# Design review: a helical minibinder for a Cupriavidus OB-fold protein

The target is an OB-fold domain-containing protein from the bacterium Cupriavidus.

Target sequence: MQRILTTTALAAALGLSAAGASAQYTGPSTVPVMTVKALQADGKDDQQAVLRGKIVSSVGDERYLFSDGTGQIKVKIKARTWPAQKPVDAQTTVELVGEYDKELIGESHFDVKEIRLP

The starting design is a 77-residue minibinder that presents two helices to it.

Starting sequence: HLSEGERRRRRRRMRRMLIRWLKKTQRKFFRVLRELKEIIRNSKGGEEDLRKIKHYTRVLIIYHRRIQRKLRLIAQL

Computed backbone of the complex, before any changes:
Amino acid sequence: MQRILTTTALAAALGLSAAGASAQYTGPSTVPVMTVKALQADGKDDQQAVLRGKIVSSVGDERYLFSDGTGQIKVKIKARTWPAQKPVDAQTTVELVGEYDKELIGESHFDVKEIRLP
Amino acid sequence: HLSEGERRRRRRRMRRMLIRWLKKTQRKFFRVLRELKEIIRNSKGGEEDLRKIKHYTRVLIIYHRRIQRKLRLIAQL
């Protein structure tokens, strides 16, 4: 009980609830699927989201270009986040679970915590 | 219901989280500062350049305020 609360309590704030802990929970999720367009138009800093689309290309330094047909956004994906047994390429449809890093100047990006293959 | 040892560990984790957010905000501040220096160095004094300088300066003030808030939160732990 107590160990569950320590990880989840740091993420319990409405805008912060998914900060790094969600990869351990394998049950249903209430984090909404959003389009890139909607996220870029209305997303708040540190907002949790699920993006569904394709990772179009690598741009180096663990960064990639992601597209879902409504727009494109740069995503950060650490090496350990990639699925171990299935290759992902530009034609693979994925769901990216993570949080929006909204920049006041320059390009906002999405920090990926989990890659799901639908 | 948490024991005293568990509450102490929770506070330490929260502190580390706040420090990580502080470092992220500081990186954004210094990146924007570097870009502002570049804009100033390359400026020809035009109206667009002046608008950029004002905007970047306002953003630096916002990041400074965020850094101050995070420092206060860390100090309260």
């Amino acid at each position: 009980m107590q160990r569950i609360l320590t990880t989840t309590a740091l993420a319990a704030a409405l805008g912060l609830s998914a900060a790094g802990a969600s990869a351990q929970y394998t049950g249903p999720s209430t984090v909404p699927v959003m389009t890139v367009k909607a996220l870029q138009a209305d997303g708040k800093d540190d907002q949790q989201a699920v993006l569904r689309g394709k990772i179009v290309s690598s741009v180096g330094d663990e960064r990639y270009l992601f597209s879902d047909g409504t727009g494109q956004i740069k995503v950060k994906i650490k090496a350990r986040t990639w699925p171990a047994q299935k290759p992902v390429d530009a034609q693979t449809t994925v769901e990216l679970v993570g949080e929006y890093d909204k920049e006041l100047i320059g390009e906002s990006h999405f920090d990926v915590k989990e890659i799901r293959l639908p | 219901h948490l024991s005293e040892g568990e509450r102490r560990r929770r506070r330490r984790r929260m502190r580390r989280m706040l420090i990580r957010w502080l470092k992220k905000t500081q990186r954004k501040f210094f990146r924007v500062l570097r870009e502002l220096k570049e804009i100033i160095r390359n400026s020809k004094g035009g109206e667009e350049d002046l608008r950029k300088i004002k905007h970047y300066t306002r953003v630096l003030i916002i990041y400074h305020r965020r850094i101050q808030r995070k420092l206060r939160l860390i100090a309260q732990l």

The target's site combines strand residues D46, Q48, E99, D101 and D111 with loop residues D45, K102, E103, L104 and I105. It is largely acidic, with a hydrophobic patch at L104 and I105.

Every structure and binding effect described here is a computational prediction, not a measurement. Each round applies swaps to the template, meaning the best design so far, and compares the variant with it.

## Round 1: R31M and V59K

In the binder, R31 on helix 1 forms a salt bridge with target E103, and V59 on helix 2 rests against target L104 and I105. The R31M, V59K variant is predicted to engage the target far less strongly than the template does.

The model cannot place it reliably. A lost ion pair and a charge pushed into a hydrophobic contact are both plausible causes, and the round cannot separate them.

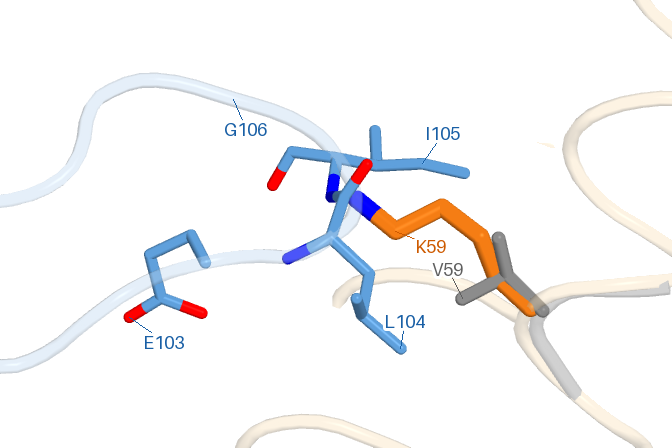
V59K overlaid on the earlier design's pose near target E103, L104, I105 and G106, with the old side chain gray, the new one orange and target residues blue. The close-ups each come from a single predicted structure, whose polar contacts are dashed; the description keeps to bonds found in a majority of the models.

## Round 2: I62L

Binder I62, on helix 2, lies against target L104. Predicted binding is essentially unaffected by I62L, and the template stays.

Leucine keeps the contact, while the binder shifts and its R66 pairs with target D45. The two side chains match in size and hydrophobicity, which probably makes them interchangeable here.

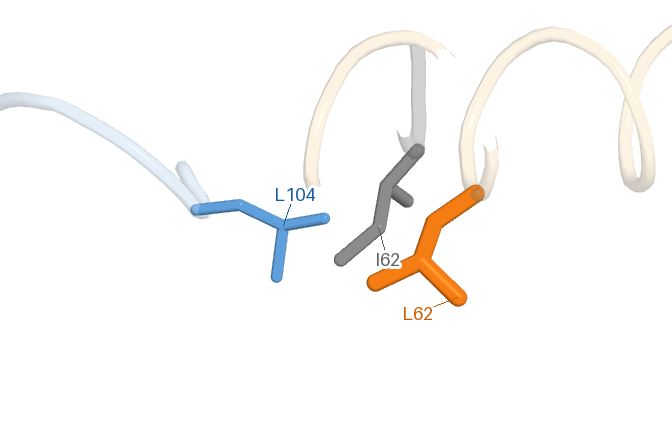
I62L beside target L104.

## Round 3: E6R

Binder E6, early in helix 1, has no lasting contact with the target. When E6R is applied, predicted binding goes up, and the variant becomes the template.

R6 has no steady partner either. The binder repositions, pairing its R66 with target D45 and bringing its R20 near the like-charged target K113. Local contacts do not explain the gain, though shedding a negative charge may help against an acidic site.

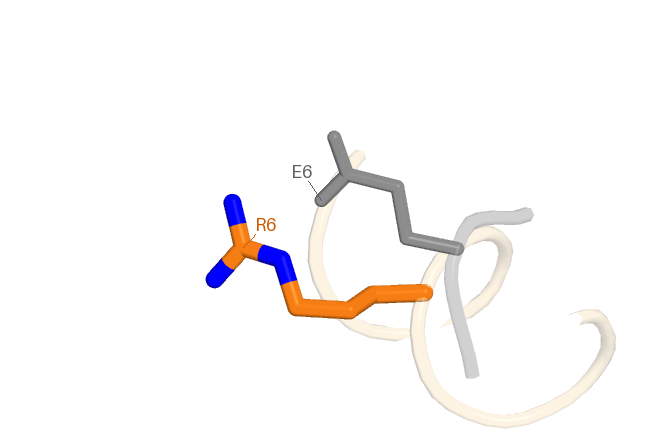
E6R, with the old binder overlaid on the new pose and no target residue near enough to draw.

## Round 4: Y56N and H64L

On binder helix 2, Y56 leans on target I105, while H64 has no regular partner. Together, Y56N and H64L give a large loss in predicted affinity.

No dependable binding pose emerges. Small, polar asparagine seems a poor substitute for a ring covering I105, but H64L may share the blame.

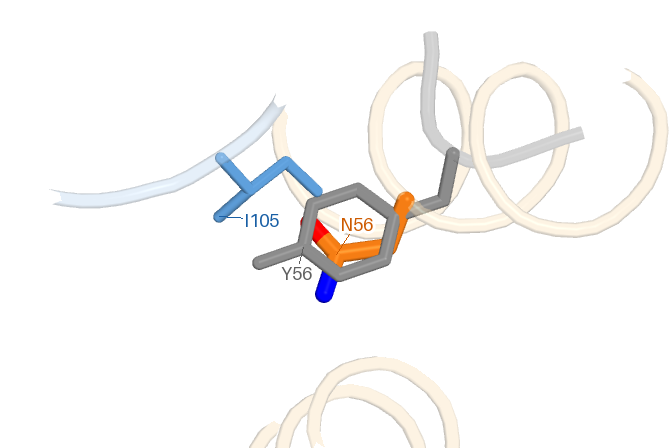
Y56N beside target I105.

## Round 5: R66Y

Binder R66, on helix 2, forms a salt bridge with target D45. R66Y weakens predicted binding.

Tyrosine finds no stable contact, so the swap appears to give up an ion pair and get nothing back.

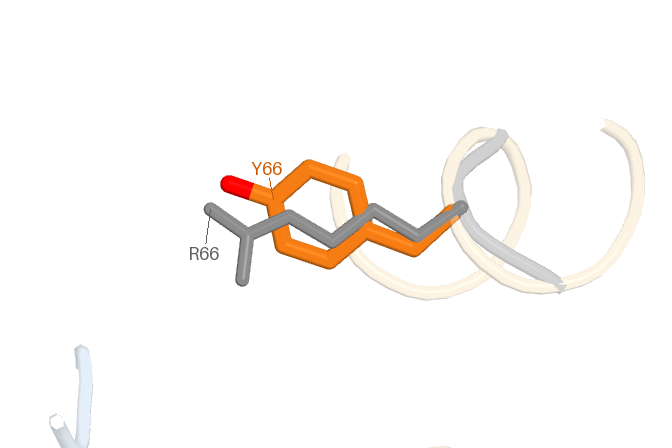
R66Y, with the old binder overlaid on the new pose and no target residue within drawing range.

## Round 6: E35N

Binder E35, on helix 1, only grazes target I105. With E35N, the binder likely ranks below the template.

N35 loses even that touch, which seems too little to explain the drop. Asparagine is a weaker helix former than glutamate, and that may contribute. Removing an acid evidently does not help everywhere.

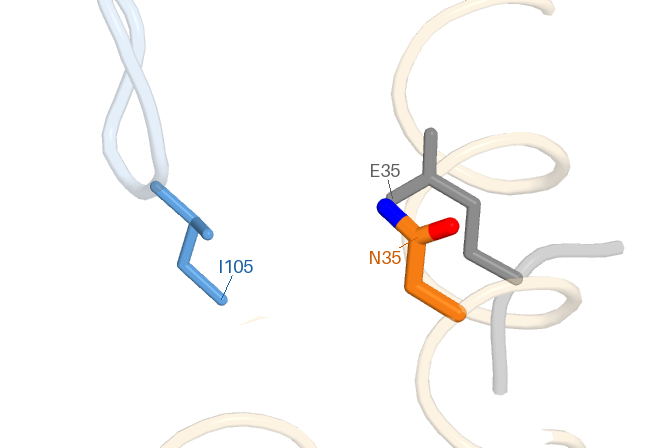
E35N near target I105.

## Round 7: R10M and W21R

Both positions are on binder helix 1, where R10 makes no steady target contact and W21 lies against target D46. The R10M, W21R variant is predicted to engage the target more strongly than the template does, and both swaps carry forward.

R21 still lies against D46 and adds salt bridges to it and to target E99. M10 has no partner, and as the binder shifts, its R20 leaves target K113. A cation between carboxylates is an attractive explanation, though this round alone cannot divide the credit.

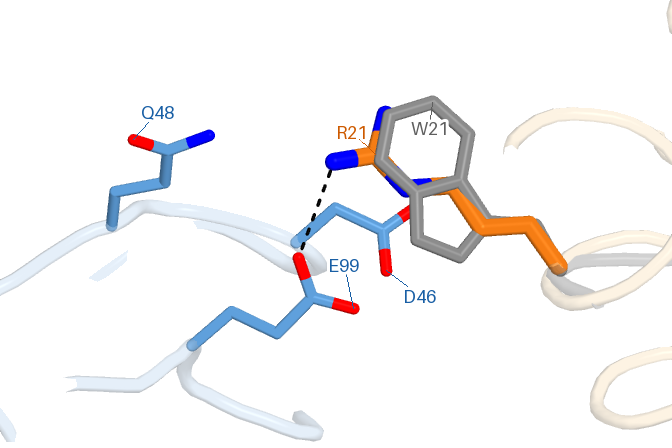
W21R with target D46, Q48 and E99, the old binder overlaid on the new pose.

## Round 8: R21Q and V59L

Binder R21 bridges target D46 and E99, and binder V59 contacts target L104 and I105. Predicted binding is sharply diminished by R21Q with V59L.

Q21 still touches D46 and E99 and hydrogen-bonds to E99, but cannot form ion pairs. L59 keeps valine's partners. In the altered pose, binder H55 leaves target I105 and binder K70 pairs with target D46. Either the missing charge at 21 or extra bulk at 59 could be responsible.

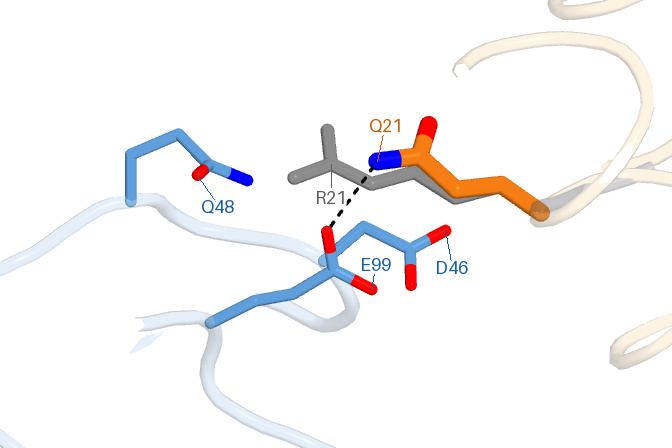
R21Q with target D46, Q48 and E99, the old binder overlaid on the new pose.

## Round 9: R66W

The template's R66 is paired with target D45. With R66W applied, predicted binding rises steeply, and this variant becomes the template.

W66 settles against target D45, K102 and L104. The binder adjusts so that its K70 forms salt bridges with target D45 and D46, and its K28 hydrogen-bonds to the backbone of target K102. The broad indole probably covers surface that the tyrosine of round 5 could not, while K70 takes over the pairing with D45.

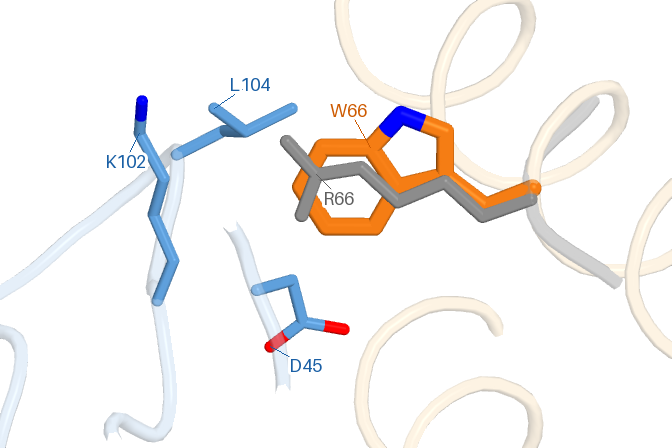
R66W with target D45, K102 and L104, the old binder overlaid on the new pose.

## Round 10: R6H and Y63L

Binder R6 has no steady partner, while Y63 on helix 2 rests on target L104 and hydrogen-bonds to its backbone. The R6H, Y63L variant shows a loss in predicted affinity.

H6 also lacks a partner. L63 still touches L104 but has no hydroxyl to offer the backbone, and the shifted binder lays its K24 against target D101. The lost hydrogen bond is a reasonable suspect, though neither swap is isolated.

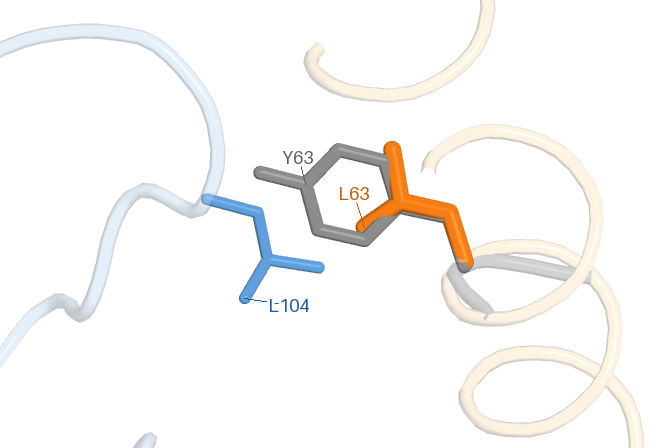
Y63L beside target L104, the old binder overlaid on the new pose.

## Round 11: K70I

Binder K70, late in helix 2, forms salt bridges with target D45 and D46. K70I greatly weakens predicted binding.

I70 makes no lasting contact, and the losses reach helix 1 as the binder moves: its R21 lets go of target E99, and its K24 of target E99 and D111. The lysine seems to hold the binder in a position that other ion pairs depend on.

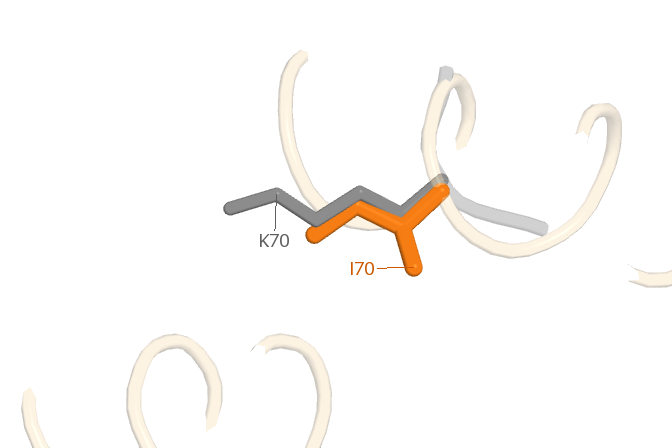
K70I, with the old binder overlaid on the new pose and no target residue close enough to show.

## Round 12: M10R

Binder M10 has no consistent target contact, and M10R restores the starting residue. The variant likely ranks alongside the template, which is kept.

The pose moves, but R10 finds no steady partner either. This suggests that W21R supplied the gain in round 7.

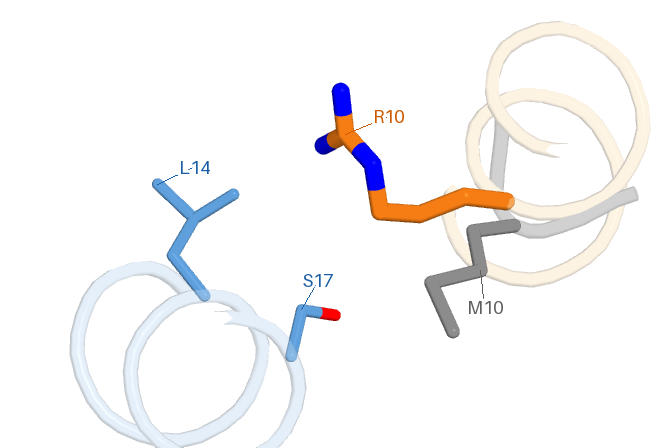
M10R near target L14 and S17, the old binder overlaid on the new pose.

## Round 13: R21G and K28R

Binder R21 pairs with target D46 and E99 and hydrogen-bonds to the D46 backbone. Binder K28, also on helix 1, pairs with target D45 and D101, hydrogen-bonds to the K102 backbone and lies against E103. The R21G, K28R variant is predicted to engage the target much less strongly than the template does.

G21 loses its hold on the target. R28 keeps the ion pairs and adds one with E103, but drops the backbone bond. Binder K24 moves from target E99 and D111 to D101, and binder W66 leaves target D45. Glycine, with no side chain and poor helix propensity, is the likelier cause, but K28R is not tested alone.

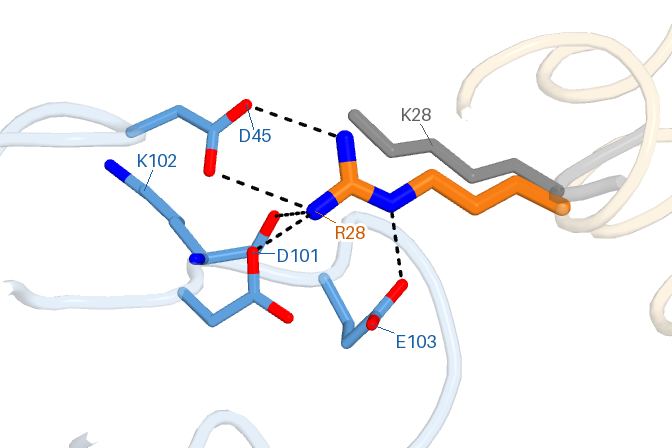
K28R with target D45, D101, K102 and E103, the old binder overlaid on the new pose.

## Round 14: W66Y

Binder W66 spans target D45, K102 and L104. Predicted binding is heavily diminished by W66Y.

Y66 only brushes L104, and in the new pose binder K70 loses target D45. As in round 5, aromatic character is not enough, and the size and shape of the indole appear to matter.

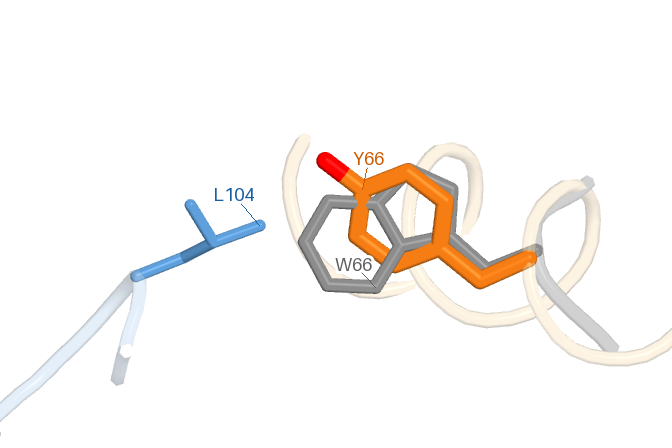
W66Y beside target L104, the old binder overlaid on the new pose.

## Round 15: T25K

Binder T25, on helix 1, makes only slight contact with target D45. If T25K is applied, predicted binding falls steeply.

K25 does form a salt bridge with D45, but the binder shifts, its K70 loses D45 and its W66 comes off target K102. The new lysine probably competes for an acid that K28 and K70 already serve, and disturbs the fit around it.

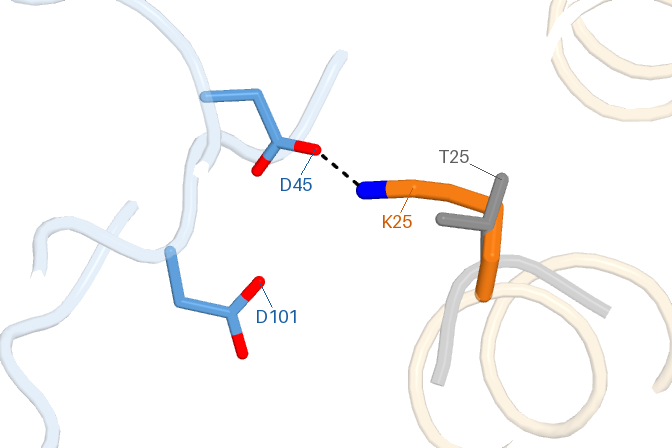
T25K with target D45 and D101.

## Round 16: R6N

Binder R6 has no steady contact with the target. R6N brings no real change in predicted affinity, so the template stands.

N6 is equally unengaged, although the pose moves. Since a neutral residue does as well, the gain in round 3 may reflect the removal of glutamate more than the arrival of arginine.

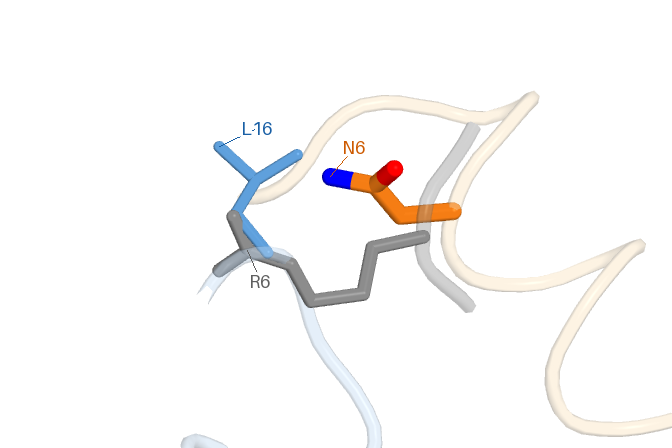
R6N near target L16, the old binder overlaid on the new pose.

## Round 17: K28L

Binder K28 ties together target D45, D101 and the K102 backbone while resting on E103. K28L severely weakens predicted binding.

L28 keeps only the contact with E103. Binder K24 turns to target D101 as the pose changes, abandoning target E99 and D111. Leucine can apparently mimic lysine's hydrocarbon stem, but this acidic cluster seems to need the charged tip.

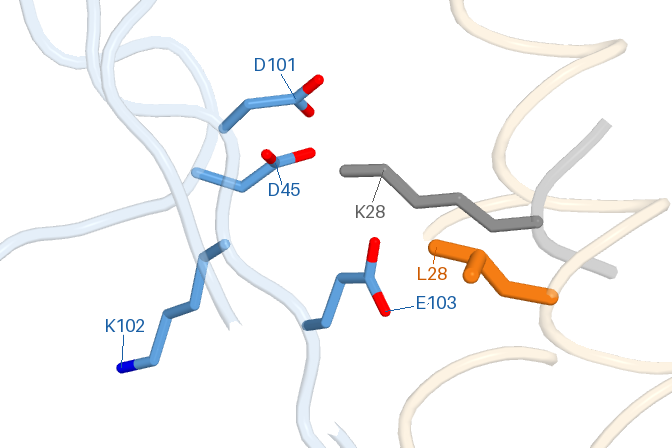
K28L with target D45, D101, K102 and E103.

## Round 18: R31E and Y56A

Binder R31 pairs with target E103, and binder Y56 sits against target I105. With R31E and Y56A, the binder likely ranks below the template.

The binder shifts, and neither new residue holds a contact. Glutamate would be expected to repel E103, and alanine is probably too short to reach I105. Their separate costs are unknown.

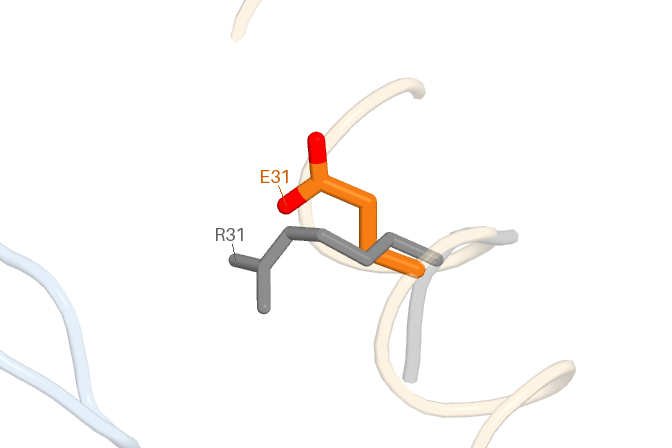
R31E, with the old binder overlaid on the new pose and no target residue in drawing range.

## Round 19: E48D and V59A

On binder helix 2, E48 has no regular target partner, and V59 touches target L104 and I105. The E48D, V59A variant is predicted to engage the target about as strongly as the template does, and is not adopted.

D48 stays unengaged, and in an adjusted pose A59 still reaches L104 and I105. A small nonpolar residue seems sufficient at 59.

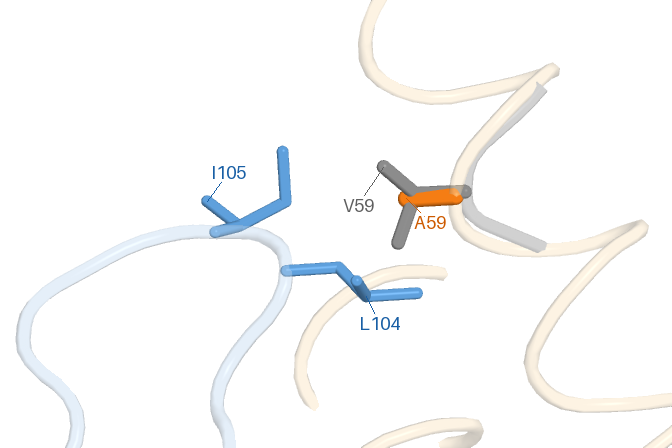
V59A with target L104 and I105, the old binder overlaid on the new pose.

## The best design

The best design is the template from round 9, carrying E6R, R10M, W21R and R66W. It is predicted to bind far better than the starting design, and its interface is modelled with confidence.

Final sequence: HLSEGRRRRMRRRMRRMLIRRLKKTQRKFFRVLRELKEIIRNSKGGEEDLRKIKHYTRVLIIYHRWIQRKLRLIAQL

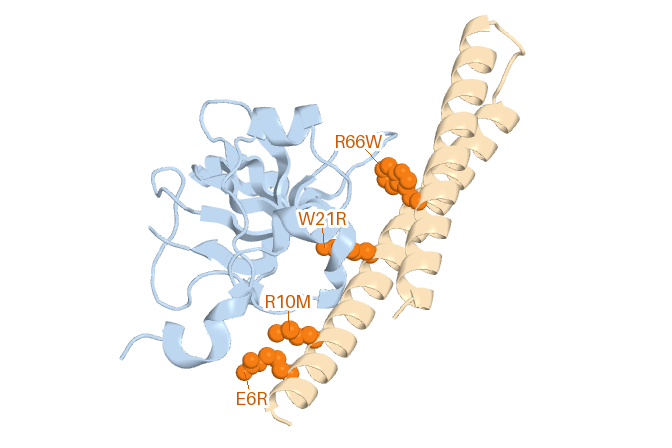
The whole final complex, with the target pale blue, the binder pale orange and side chains that differ from the start as orange spheres.

## What this target wants

The predictions favor positive side chains placed to match the target's acids. On binder helix 1, R21 serves target D46 and E99, and K28 serves target D45, D101 and the K102 backbone. On helix 2, K70 serves target D45 and D46. Binder R20, K24 and R31 extend this network across target E99, D111 and E103, though none is tested alone.

Around target L104 and I105, the predictions favor close, mostly hydrophobic cover. Tryptophan at binder position 66 gives the largest predicted gain. Isoleucine or leucine suits 62, and valine or alanine suits 59. The tyrosines at 56 and 63 look worth keeping, although they are only swapped alongside other changes. Binder V32 and H55 complete the cover of I105, while positions 6 and 10 make no steady contact and allow some freedom.

The modelled results argue against aliphatic replacements for binder K28 or K70, removing the charge at 21, tyrosine at 66, asparagine at 35 and a return to glutamate at 6. They also argue against lysine at 25, where a new salt bridge comes at the expense of established contacts.